Mutations in a minibinder against a Bifidobacterium phage integrase family protein

The target is a phage integrase family protein from Bifidobacterium, possibly a single domain of it.

Target sequence: MSNGDRKRRKWGCVVACKDADGRIVSWQARYQSPVNPRQRIYRRFGLEFQTEAYRWLDEEHALVIDHKKGIRRWTHPSARTMHGRVLFSSYATRFVADLRKKDGSELSGRSKRIQKAALDKLLPWFGETPMCDITEEFVNEWYAKACDEVRPSALEHAVWLLKRVMRAATERQPDGGPLCFVKLL

Starting binder sequence: SEEEEYIQYMRNVFYFAGIASREEADALAAELRRMLAAGEITLEEMLENGEGYIEWAIEYVARRRQ

Predicted complex (target, then binder):
């Protein structure tokens, strides 16, 4: 968006979202995550709310500045809501700690080390991301990089763990137990 | 009930977000039930102010651990 970009080219942007006929139907404000530079943070605004999109960027910029100054830790906008508060690091760490054999007994020491090593391959990329914001695209970006940096067997363990973690986070409890505790957007 | 379903959801968030142990998350859920029954809060307020309840939970747990 050229008019907004002249005053906003220093930080973030607002782009038009178009329908199949090329008509603008909404605005997407976006900026780069201060904790994962490969993750884009965004929010959509209705057609009449372009000014609000720029205001949101100003507010987010202030939070990022505070984070860089050490005043307040930046959190993903989703993590400021109940459904987005569960980060991958928190969930996956507890998931691994709760893993058991089929008979309910503790995993062997070797199995625990394998799962911990797998988790350590995931945390640098996913750790500060809310569970509800982990998309297929974000996973594919991780995998493409991991293929170049991680040995095949270690990569297989990391992928297996990631799949198990994401599946567990989406399961609903159909009876008197808790419903799905992480709400995917 | 819808209220109880949401309280259980919040309890799970408190646990899996690393705010609370299982026991502490249960205590938080019990306090939410008490506040609802006393009319101090409403379901709508809980749904609209997730950040406020997250901060409340952190402070509640900190006090309980003292």
């Amino acid at each position: 968006m050229s008019n907004g970009d002249r005053k906003r080219r220093k930080w973030g942007c607002v782009v038009a979202c178009k329908d199949a006929d090329g008509r603008i139907v909404s605005w997407q404000a976006r900026y780069q995550s201060p904790v994962n530079p490969r993750q884009r943070i965004y929010r959509r605004f209705g057609l009449e709310f372009q000014t609000e999109a720029y205001r949101w960027l100003d507010e987010e910029h202030a939070l990022v500045i505070d984070h860089k100054k050490g005043i307040r830790r930046w959190t993903h906008p989703s993590a400021r809501t109940m459904h987005g508060r569960v980060l991958f690091s928190s969930y996956a760490t507890r998931f691994v700690a709760d893993l058991r054999k089929k008979d309910g007994s503790e995993l062997s020491g070797r199995s625990k080390r394998i799962q911990k090593a797998a988790l350590d391959k995931l945390l640098p990329w996913f750790g500060e991301t809310p569970m509800c914001d982990i998309t297929e695209e974000f996973v594919n970006e991780w995998y493409a990089k991991a293929c170049d940096e991680v040995r095949p067997s270690a990569l297989e363990h990391a992928v297996w763990l990631l799949k198990r973690v994401m599946r567990a986070a989406t399961e609903r409890q159909p009876d008197g137990g808790p419903l799905c505790f992480v709400k995917l957007l | 009930s819808e209220e109880e379903e949401y309280i259980q959801y919040m309890r799970n968030v408190f646990y899996f977000a690393g705010i609370a142990s299982r026991e502490e998350a249960d205590a938080l859920a019990a306090e939410l039930r008490r506040m609802l029954a006393a009319g101090e809060i409403t379901l709508e307020e809980m749904l609209e102010n997730g950040e406020g309840y997250i901060e409340w939970a952190i402070e509640y747990v900190a006090r309980r651990r003292q």

All structures and effects on binding here are computed, and none has been checked by experiment.

1. With L47W, in the binder's third helix, predicted binding is weaker than for the starting design. Neither the leucine nor the tryptophan keeps a steady contact with the target, so the large ring adds bulk without finding a partner. The contacts do not explain the drop. The starting design remains the reference.

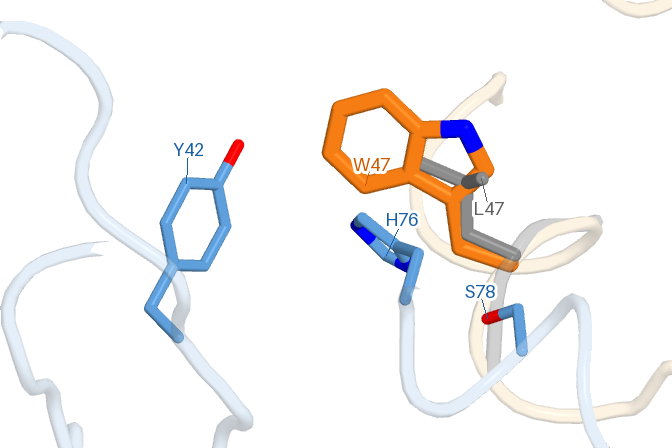
L47W near target Y42, H76 and S78, with the old binder laid onto the new pose, the old side chain gray, the new one orange and target residues blue. Each close-up shows one of several predicted models, with close polar atoms joined by dashes; the text follows the consensus of the predictions, so the two can differ.

2. Combining R11M and V13L in helix 1 with E51W in helix 4 weakens predicted binding. Position 11 has no lasting contact before or after. L13 keeps target M82 but trades V86 for H83, and W51 rests on target T81, where the glutamate only brushed R80. The binder shifts: its Y9 reaches target P174 and its Y15 hydrogen-bonds to target D98, but its M10, F16 and A17 leave target M82, V86 and R85, respectively. The lost packing may outweigh the gains, though no single mutation can be blamed. None is kept.

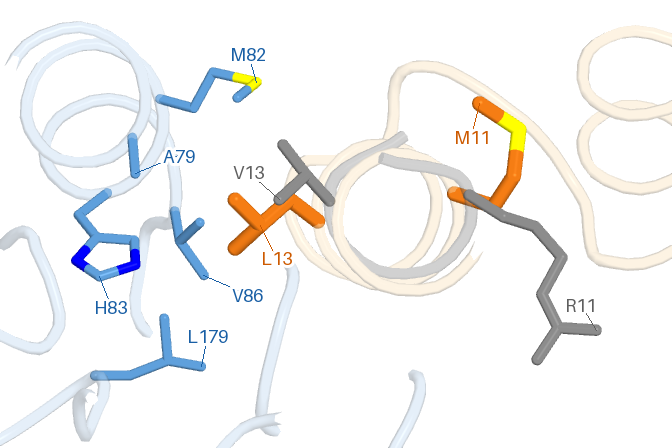
V13L and R11M with target A79, M82, H83, V86 and L179, the old binder laid onto the new pose.

3. The mutant carrying N12Y in helix 1, R22H in helix 2 and L47W is predicted to bind more strongly. Where N12 only grazed target L179, the longer tyrosine lies against Q173 and L179 and hydrogen-bonds to Y91. H22 turns a marginal contact with target D98 into a hydrogen bond. W47 now meets target Q39 and H76 and makes a backbone hydrogen bond to S78. In the shifted pose, binder Y9 gains target D175 and binder Y15 gains D98, while some packing against target V86 and R85 is lost. Since L47W alone was unfavorable, the tryptophan seems to need this new setting to engage, but the credit cannot be divided. All three mutations enter the reference.

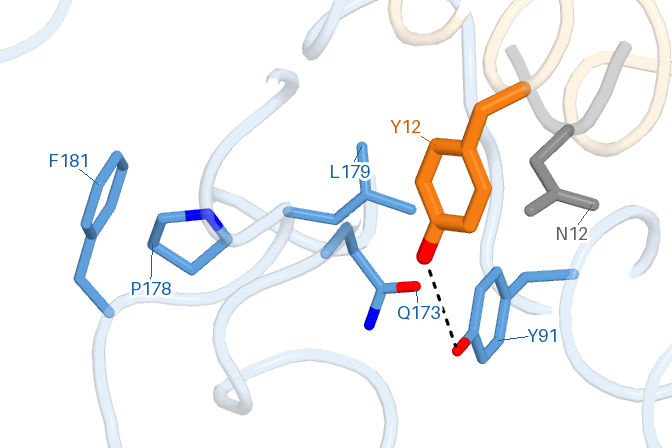
N12Y with target Y91, Q173, P178, L179 and F181.

4. F16Y, in helix 1, gives weaker predicted binding. The ring still sits against target Y91 and R94 and adds V86, but the backbone hydrogen bond to target S90 disappears. As the binder moves, its Y9 loses target H83 and its Y15 loses packing against D98, despite new contacts elsewhere with target P174 and R85. Accommodating the added hydroxyl may unsettle the neighbors in this background, so F16 stays.

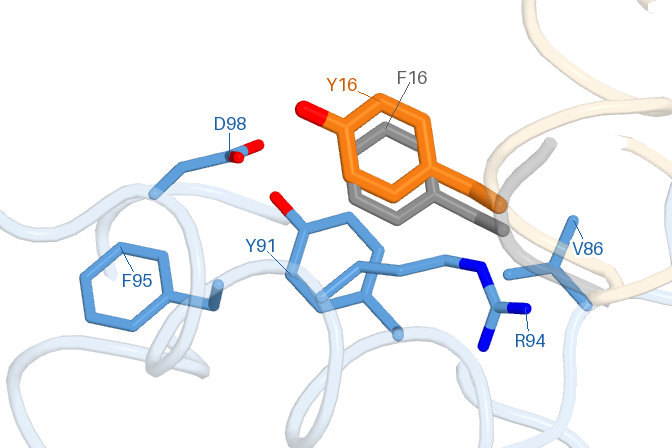
F16Y with target V86, Y91, R94, F95 and D98.

5. Predicted binding is weaker with E5R, near the start of helix 1. The glutamate skims target P174 and D175, and the arginine skims only P174, so reversing the charge yields no salt bridge to the aspartate. Binder W47 also loses target Q39. These small changes offer no clear cause, and the reference stands.

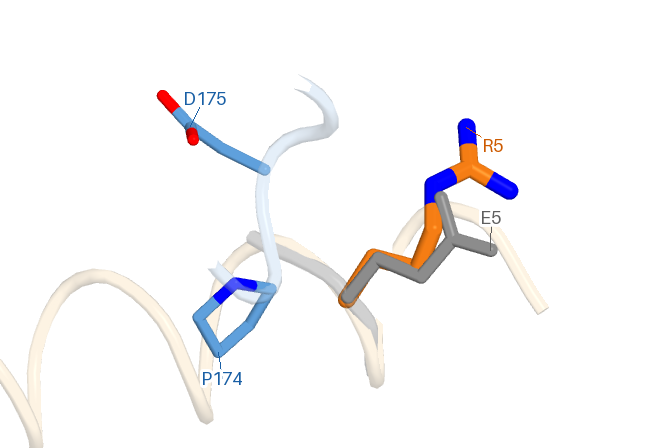
E5R beside target P174 and D175.

6. E5M, at the same site, also weakens predicted binding. Methionine does settle against target D175, but binder Y12 exchanges target L179 for P174, and binder E51 comes away from target T81. A nonpolar side chain next to an aspartate is probably poor compensation. E5 is retained.

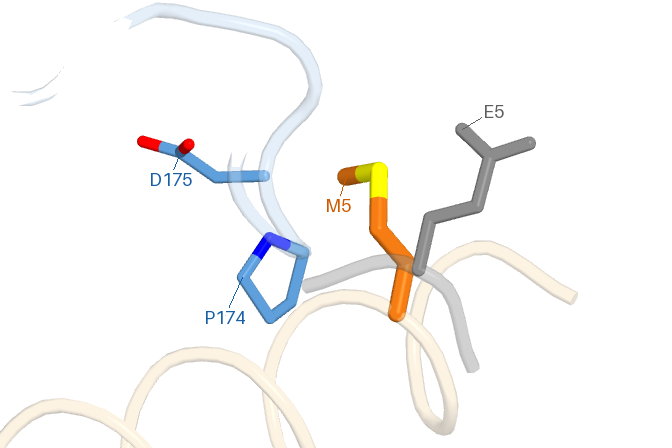
E5M beside target P174 and D175.

7. A17N, in helix 1, makes predicted binding far weaker. In the reference, the alanine makes a backbone hydrogen bond to target S90, whereas the mutant cannot be placed reliably on the target. So close an approach may leave no room for a larger, polar side chain, although there is no trustworthy structure to confirm this. The alanine stays.

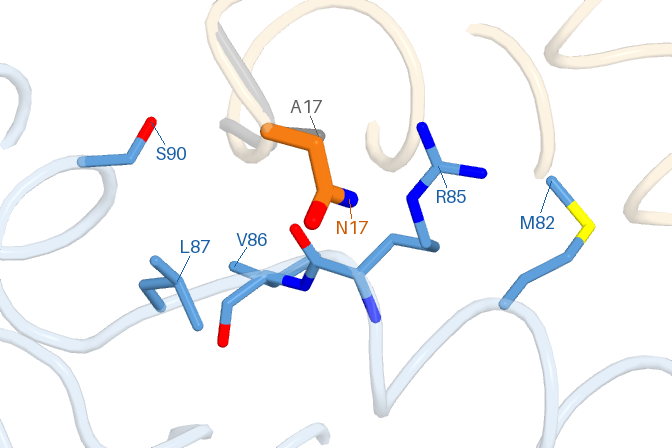
A17N laid onto the earlier design's pose, with target M82, R85, V86, L87 and S90.

8. Y9F, in helix 1, makes predicted binding stronger. The tyrosine hydrogen-bonded to target H83 and the backbone of A79, and also had a backbone hydrogen bond with D175. Phenylalanine gives up those bonds, stays against the same residues and adds target M82, while binder W47 loses target Q39. This spot appears to favor a plain nonpolar ring, perhaps because the hydroxyl's bonds did not repay the cost of taking it out of water. F9 joins the reference.

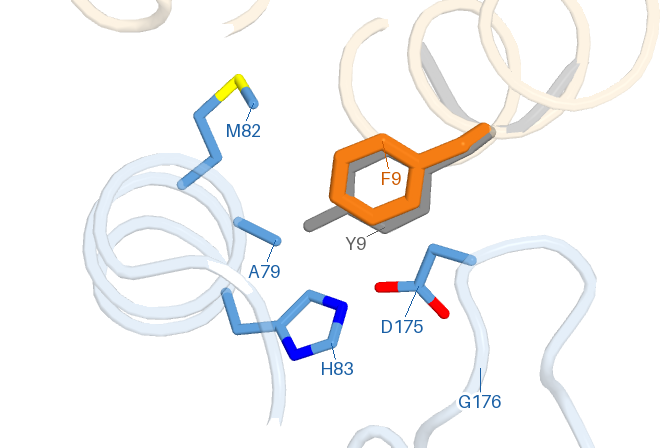
Y9F with target A79, M82, H83, D175 and G176.

9. Together, Y6R in helix 1, F16Y and the reversion W47L leave predicted binding far weaker. Position 6 only brushes target M82 either way, and Y16 again gains target V86 while losing its bond to S90. L47 keeps neither the tryptophan's contact with target H76 nor its backbone bond to S78. The binder shifts toward target R85 and V86, and its A17 bonds to S90, but its F9 leaves target A79, and the hydrogen bonds from binder H22 to target D98 and binder G50 to target S78 break. Removing the tryptophan anchor plausibly contributes, though this mutant does not isolate it. All three are discarded.

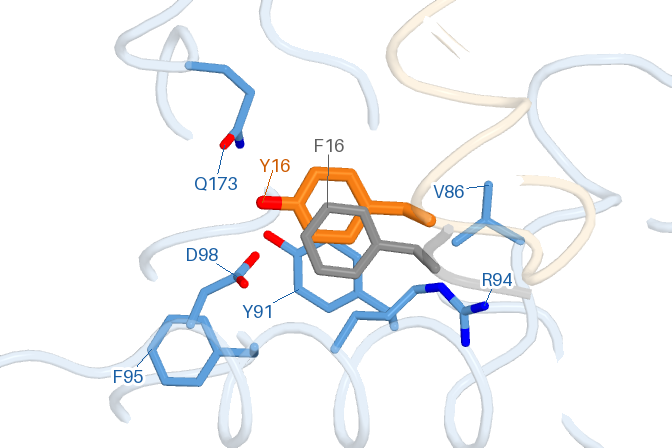
F16Y with target V86, Y91, R94, F95, D98 and Q173.

10. With V13I, predicted binding is stronger. The valine touched target M82, and isoleucine, one carbon larger, spans both M82 and H83. Binder A17 also comes to rest against target R85. The likely benefit is a closer fit to this target helix from a side chain that keeps valine's branching near the backbone. I13 is carried forward.

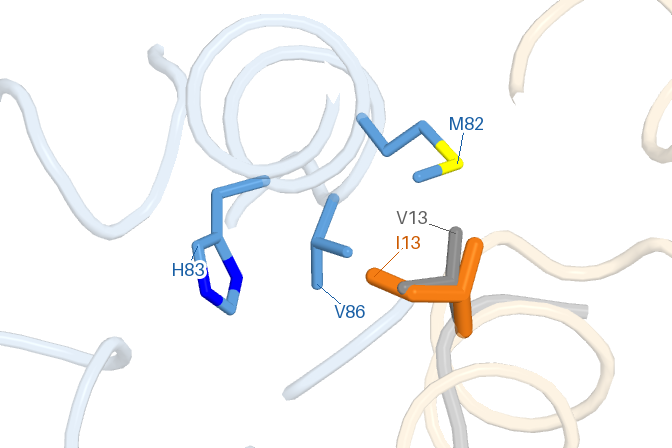
V13I with target M82, H83 and V86.

11. F16Y, made on this updated reference, leaves predicted binding about the same. This time the tyrosine reproduces the phenylalanine's contacts with target Y91 and R94 and keeps the backbone bond to S90, though binder Y15 loses packing against target D98. The hydroxyl seems tolerated here but finds no partner, so the reference keeps F16.

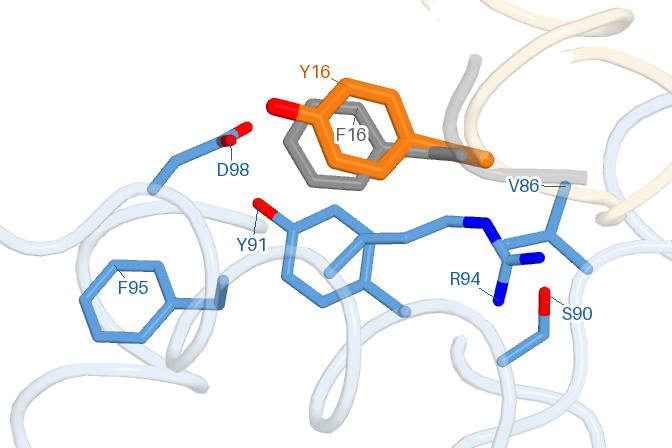
F16Y with target V86, S90, Y91, R94, F95 and D98.

12. The A17Q mutant is predicted to bind far more weakly. Alanine's methyl group fits against target R85, while glutamine leaves the binder without a dependable placement. As with asparagine, a longer amide side chain probably does not fit, although size and polarity cannot be told apart as causes. A17 remains.

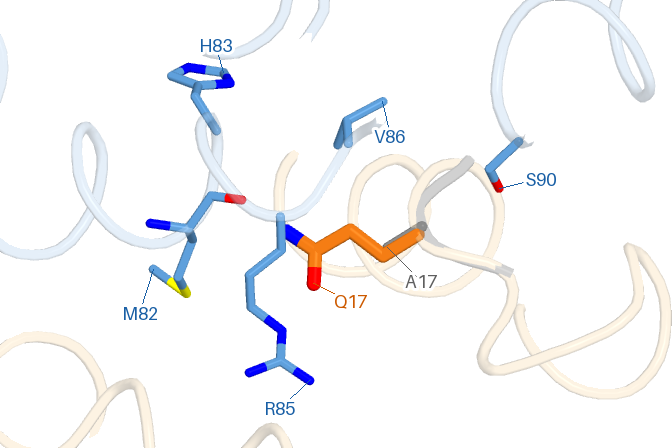
A17Q laid onto the earlier design's pose, with target M82, H83, R85, V86 and S90.

13. E5F results in weaker predicted binding. The glutamate has no stable target contact in the current reference. Phenylalanine reaches target D175, but binder W47 loses target A79. As with methionine, a hydrophobic group beside an acidic residue seems to offer little, and the mutation is dropped.

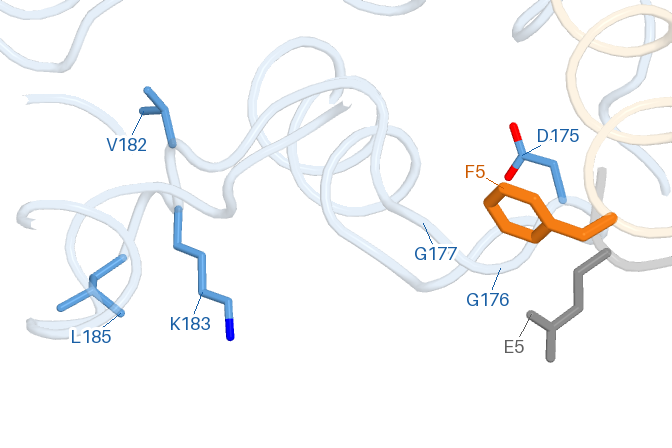
E5F with target D175, G176, G177, V182, K183 and L185.

14. For Y12D, predicted binding is far weaker. The tyrosine by now makes only glancing contact with target H83 and Y91, yet replacing it leaves the binding arrangement uncertain. Such light contacts do not explain so large an effect. One possibility is that a short, charged side chain is costly in a partly enclosed space that suits a ring. Y12 is kept.

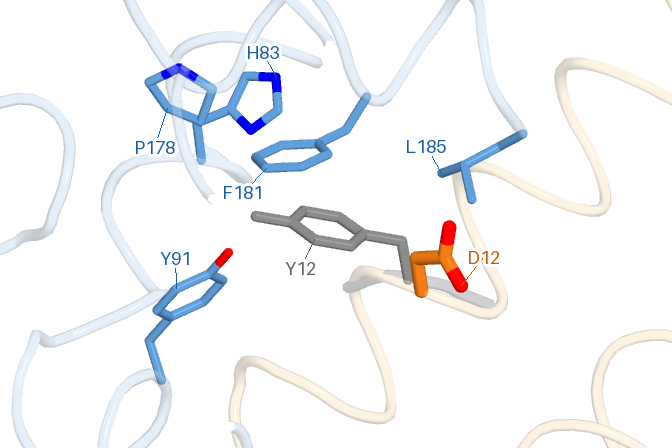
Y12D laid onto the earlier design's pose, with target H83, Y91, P178, F181 and L185.

15. Q8K, Y12H and F16H, all in helix 1, together weaken predicted binding. K8 just reaches target P174, where glutamine had no steady contact. H12 leans on target Q173 and P174 instead of grazing H83 and Y91. H16 holds on to target Y91 and the backbone bond to S90 but loses R94. The smaller, more polar rings may cover this surface less well, though the individual effects are unresolved. The reference is unchanged.

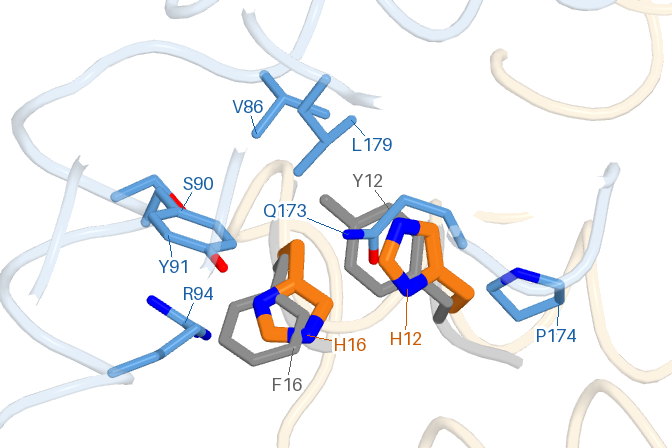
F16H and Y12H with target V86, S90, Y91, R94, Q173, P174 and L179.

The best design overall is mutant 10, which carries Y9F, N12Y, V13I, R22H and L47W. Its predicted binding is far stronger than that of the starting design, and its interface is modeled with confidence.

Final binder sequence: SEEEEYIQFMRYIFYFAGIASHEEADALAAELRRMLAAGEITLEEMWENGEGYIEWAIEYVARRRQ

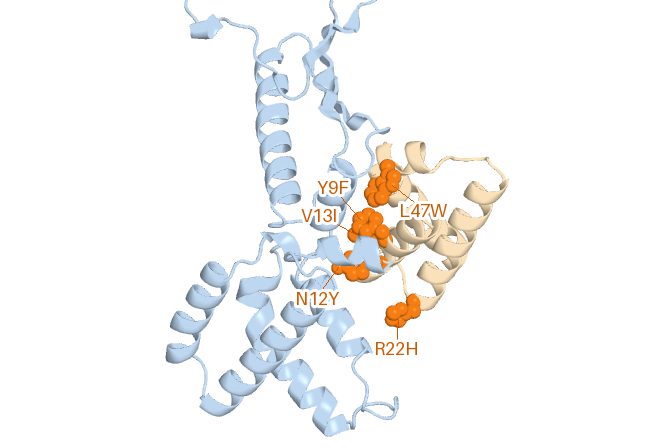
The whole final complex, with the target pale blue, the binder pale orange and the side chains that differ from the start as orange spheres.

The predictions favor a binder whose first helix presents a largely nonpolar face to target A79, M82, H83 and R85. That means phenylalanine over tyrosine at binder position 9, isoleucine over valine at 13 and a small alanine at 17, supported by M10 and by I54 from helix 4. Aromatic rings at binder positions 15 and 16 cover target Y91, R94 and D98. Hydrogen bonds tie binder Y15 and H22 to target D98, and backbone bonds link binder F16 and G18 to target S90. Further along, binder W47 engages target H76, S78 and A79, binder E48 bonds to target Y42, and binder E51 lies against target T81. The tryptophan is favored in company with Y12 and H22, but not as a lone mutation.

On the binder, the predictions argue most strongly against amide side chains at 17 and aspartate at 12. They also prefer glutamate at 5 to arginine, methionine or phenylalanine, even when the replacement adds a contact, and they rate tyrosine at 16 as neutral at best.